The target is a MaoC-like domain-containing protein from Actinomycetota, possibly a single domain of it. Its site consists mostly of loops, and the binder is an antibody Fv with a heavy chain (HC) and a light chain (LC).

Target sequence: MSRRTFDSVSVGDTFGPTEVAVERETLVAYANASGDQNPIHQDEAFAKSVGLPDVIAHGMWTMGATSSVLVEWVGDPGAVLDIGTRFTKPVVVPVDGSAVTVTGVVKSADEETRSVLVDLTTVCGEDKVLGRCQARVALA

Starting design: VH: QVQLVQSGAEVKKPGASVKVSCKASGYTFDYYDTHWVRQAPGQGLEWMGYIHVVWLDIKYNEKFKGKATMTSDTSASTAYMELSSLRSDDTAVYYCARSNDDTFDFDYWGQGTTVTVSS VL: DIVMTQSPSTLSASVGDRVTITCKASQSVLKYVAWYQQKPGKAPKLLISDASSLQSGVPSRFSGSGSGTEFTLTISSLQPDDFATYFCQQNYTESPTFGQGTKLEIK

Binder residues carry HC or LC, and unprefixed residues are the target's. Numbering runs sequentially along each chain. All structures are modelled, and every outcome is a prediction drawn from the computed interface, not a measurement.

Initially, HC W55 lies against I56, G59, F87 and P90, while acidic binder residues pair with R86, K89 and K128. Each mutant is compared with the parent, the best design so far, and only improvements carry forward.

Q: What happens with D to M at HC position 102, together with Y to D at LC position 32?

A: The mutant scores far below the parent. HC D102 forms a salt bridge with K128, and LC Y32 rests against R132. Losing that charge and that ring may both hurt, but the mutant cannot be placed reliably on the target.

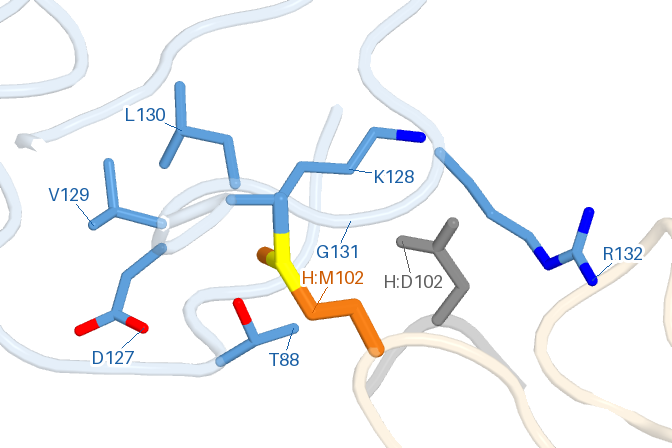
D to M at HC position 102, with the old side chain gray, the new one orange, and target residues including K128 and R132 blue. Throughout, dashed lines are the polar contacts of just the one model drawn; the text follows the consensus of the predictions, so the two can differ.

Q: What about H to F at HC position 52?

A: The predicted effect is negative. HC H52 only grazes F87 and T88. A larger, nonpolar ring may fit badly here, though the mutant's binding geometry is too uncertain to tell.

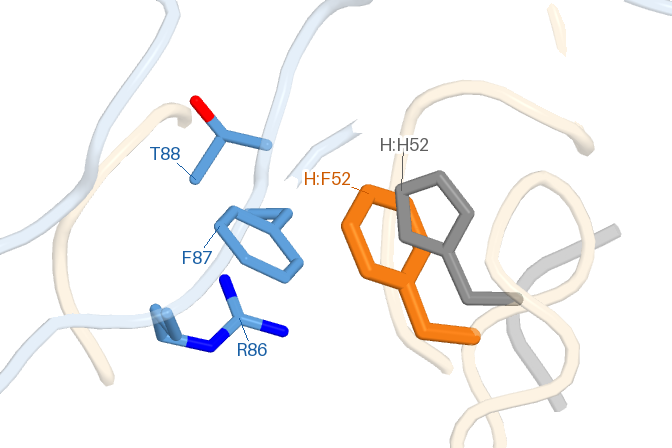
H to F at HC position 52, with R86, F87 and T88.

Q: How does T to S at HC position 103 fare?

A: It scores above the parent and carries forward. Threonine leans on R132, whereas serine hydrogen-bonds to it. HC D102 gains hydrogen bonds to the R132 backbone, and HC Y32 bonds to K89, although LC Y92 loses its bond to R132 and LC E94 its packing against R86. Dropping the methyl group may let the loop settle closer.

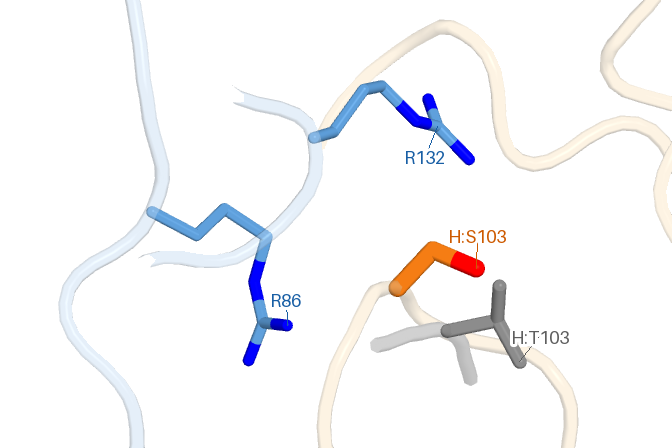
T to S at HC position 103, with R86 and R132.

Q: What follows from V to P at HC position 54 plus D to N at HC position 102?

A: This is a far poorer predicted binder, with no dependable placement. In the parent, HC V54 touches P90, while HC D102 pairs with K128 and hydrogen-bonds to R86 and R132. Proline restricts the backbone and asparagine removes the charge, so either could be responsible.

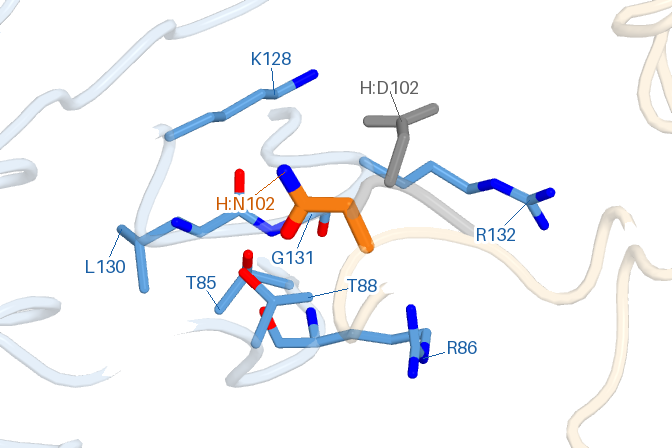
D to N at HC position 102, overlaid on the parent's pose, with R86, K128 and R132.

Q: And F to D at HC position 104?

A: The predicted effect is strongly negative. The ring packs against R86, but aspartate hardly reaches R86 or R132, and the hydrogen bonds from HC D102 and HC S103 to R132 disappear. Even beside arginines, a broad packing surface seems more useful here than an opposite charge.

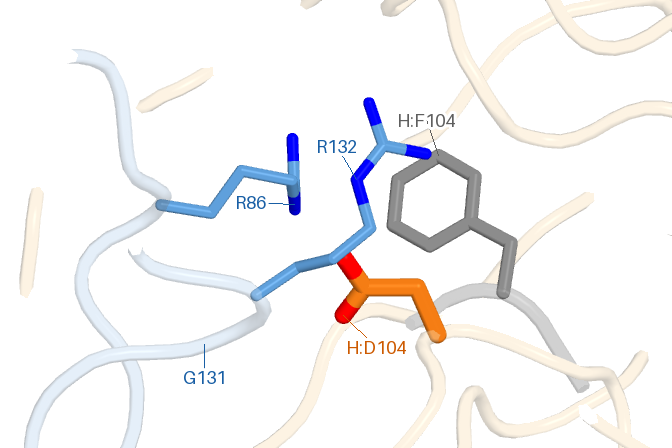
F to D at HC position 104, with R86, G131 and R132.

Q: What does S to L at HC position 99 do?

A: It gives a better predicted binder, which becomes the parent. Both residues merely brush R86, so leucine may act by shaping the loop. HC D101 and HC F104 gain packing against T88, and the HC S103 backbone bonds to R132. Meanwhile, HC D33 loses its salt bridge to R86, and HC D102 its bonds to R132.

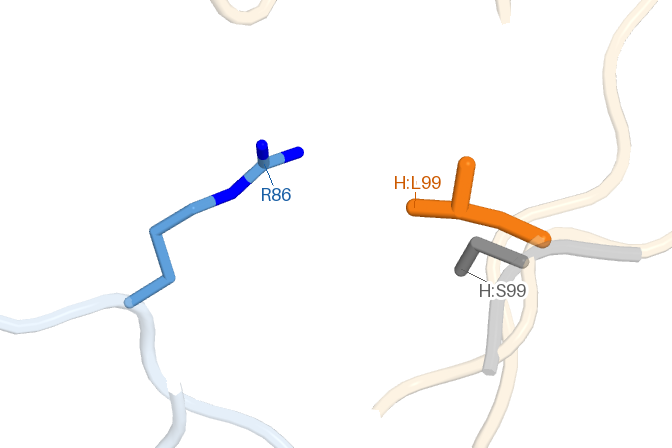
S to L at HC position 99, with R86.

Q: What if F to Y at HC position 104 accompanies T to S at LC position 93?

A: The pair scores below the parent. Tyrosine keeps the ring's contacts with R86 and R132 but loses T88 and G131, and the faint touch of LC T93 on R86 goes too. The added hydroxyl may displace the ring, though neither substitution is tested alone.

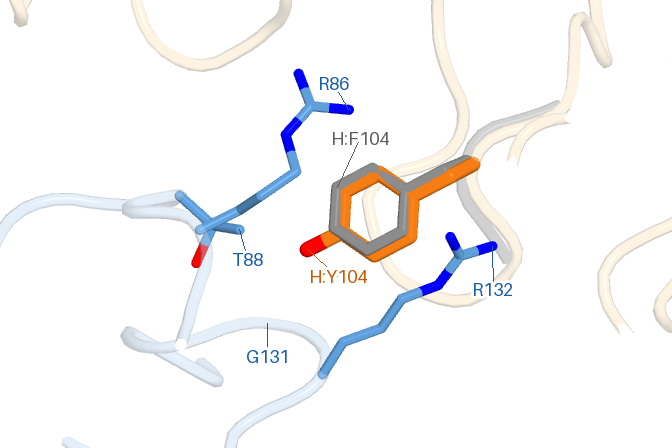
F to Y at HC position 104, with R86, T88, G131 and R132.

Q: How about D to I at HC position 30?

A: The predicted effect is positive, and the substitution stays. Aspartate only skims V50 and G51, while isoleucine packs against G51 and L52. This nonpolar patch probably suits a hydrocarbon better than a charge that prefers water.

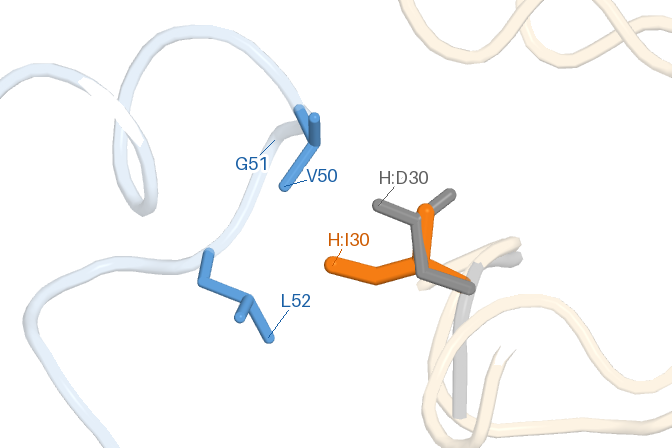
D to I at HC position 30, with V50, G51 and L52.

Q: What comes of N to H at LC position 91?

A: It scores about level with the parent, so asparagine remains. Both residues hydrogen-bond to R132 through backbone and side chain, suggesting that either polar group can serve.

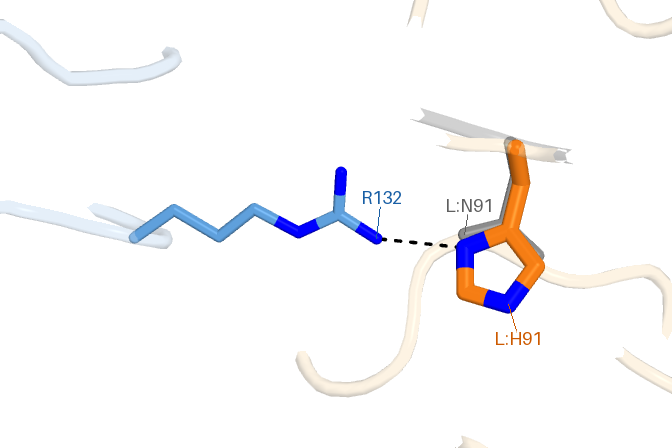
N to H at LC position 91, with R132.

Q: How do D to E at HC position 101 and Y to F at LC position 32 fare together?

A: The mutant is a poorer predicted binder. Glutamate retains the T88 contact and K89 salt bridge and adds packing against K89, while phenylalanine still meets R132. Elsewhere, HC Y32 loses its hydrogen bond to K89. The longer acid may disturb that arrangement, but the substitutions' effects cannot be separated.

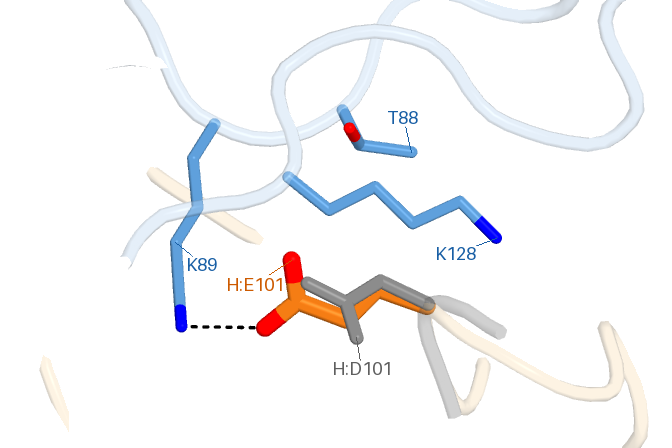
D to E at HC position 101, with T88, K89 and K128.

Q: What about Y to L at HC position 31 with L to Y at HC position 56?

A: This scores below the parent. HC L31 keeps P90 but trades K89 for L52, and HC Y56 turns a marginal contact with N38 into packing and a hydrogen bond. HC I30 shifts from G51 to V50, HC Y32 loses its bond to K89, and HC W55 leaves I56. Those disruptions may outweigh the gains.

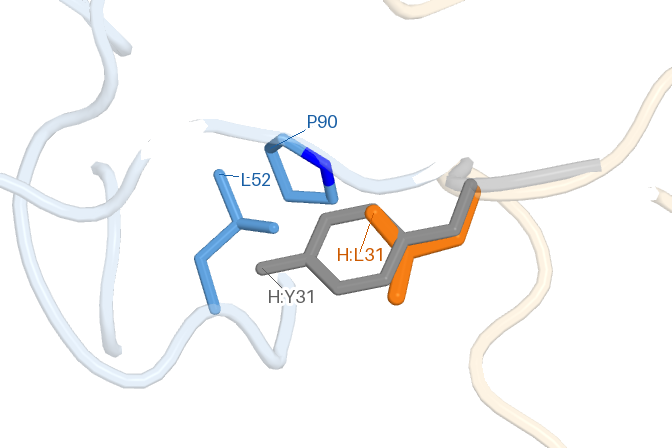
Y to L at HC position 31, with the parent overlaid on the new pose, alongside L52 and P90.

Q: What about D to Q at HC position 33 with L to S at HC position 56?

A: This scores above the parent, and both substitutions are kept. HC D33 by now has no stable target contact, and glutamine just brushes R86. Serine gives up leucine's slight touch on N38, while HC H52 gains packing against T88. These small shifts do not clearly explain the gain or assign it to either substitution.

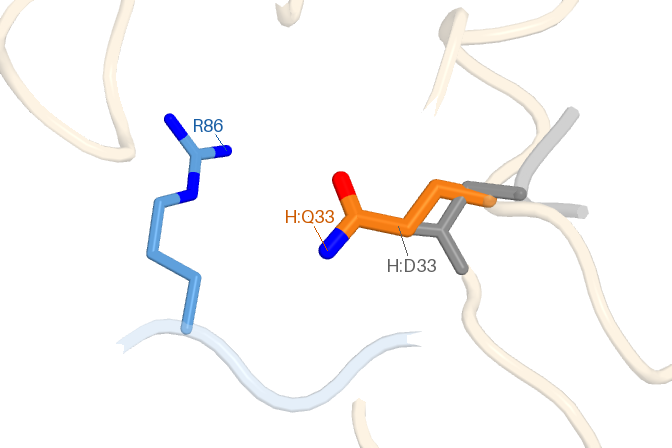
D to Q at HC position 33, with R86.

Q: Where does Y to F at HC position 31 land?

A: The predicted effect is roughly neutral, and tyrosine stays. Phenylalanine keeps the P90 contact and adds P53 and K89. The hydroxyl appears dispensable, and extra contacts need not bring an advantage.

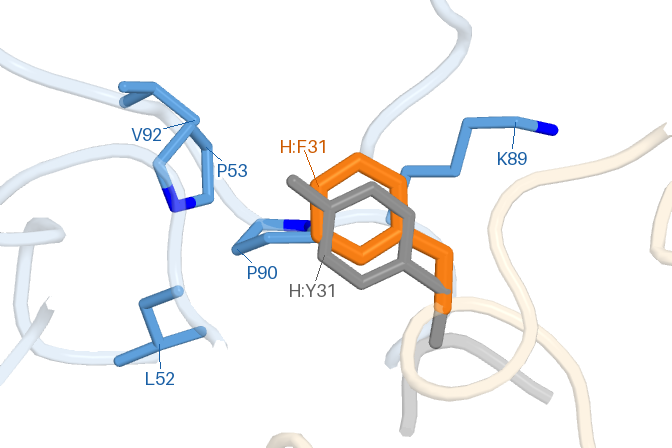
Y to F at HC position 31, with P53, K89 and P90.

Q: And S to N at HC position 103?

A: It is a comparable predicted binder, leaving the parent unchanged. Both residues bond to R132 through their backbone, which may explain the tolerance.

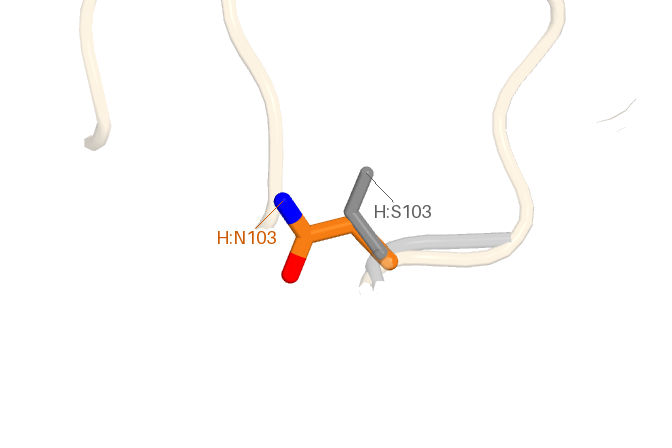
S to N at HC position 103, with no target residue near enough to draw.

Q: What is the result of W to P at HC position 55?

A: The mutant scores below the parent. Tryptophan spans I56, G59, F87 and P90 and hydrogen-bonds to the T88 backbone, whereas proline retains only F87. HC V54 picks up L52, but HC H52 loses T88. Proline seems too small for this surface and has no hydrogen-bond donor.

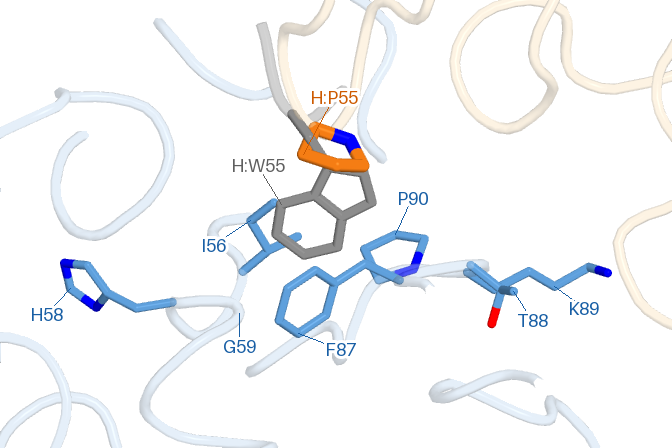
W to P at HC position 55, with I56, G59, F87, T88 and P90.

The best design carries HC I30, Q33, S56, L99 and S103, with LC unchanged. It is a far better predicted binder than the start, and its interface is modelled with confidence.

Final design: VH: QVQLVQSGAEVKKPGASVKVSCKASGYTFIYYQTHWVRQAPGQGLEWMGYIHVVWSDIKYNEKFKGKATMTSDTSASTAYMELSSLRSDDTAVYYCARLNDDSFDFDYWGQGTTVTVSS VL: DIVMTQSPSTLSASVGDRVTITCKASQSVLKYVAWYQQKPGKAPKLLISDASSLQSGVPSRFSGSGSGTEFTLTISSLQPDDFATYFCQQNYTESPTFGQGTKLEIK

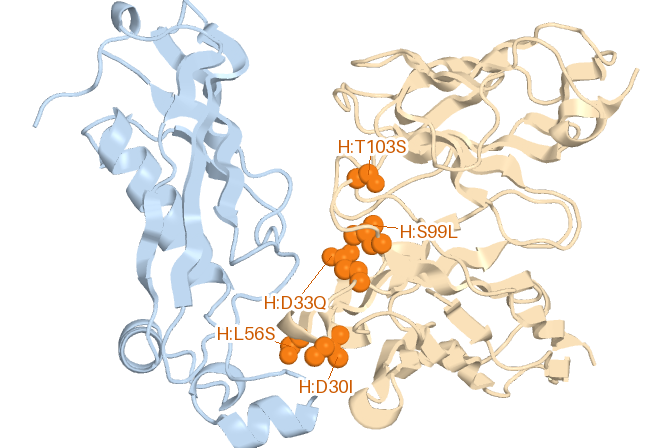
The final complex, with the target pale blue, the binder pale orange, and side chains that differ from the start as orange spheres.

For this target, the predictions favor aromatic anchors: HC W55 against I56, G59, F87 and P90, and HC F104 against R86, T88, G131 and R132. They favor nonpolar packing from HC I30 beside L52, and accept either tyrosine or phenylalanine at HC position 31 over P90. Short acids, HC D101 and D102, appear to suit K89 and K128, although that evidence comes from paired substitutions. HC Y32 adds a hydrogen bond to K89, while R132 meets the LC Y32 ring, a polar residue at LC position 91 and the backbone at HC position 103, where serine or asparagine serves. Leucine is favored at HC position 99 despite little direct contact, as is the polar pair HC Q33 and S56.

The predictions argue against shrinking the aromatic anchors, placing phenylalanine at HC position 52, or adding an acid at the expense of packing simply because an arginine is near.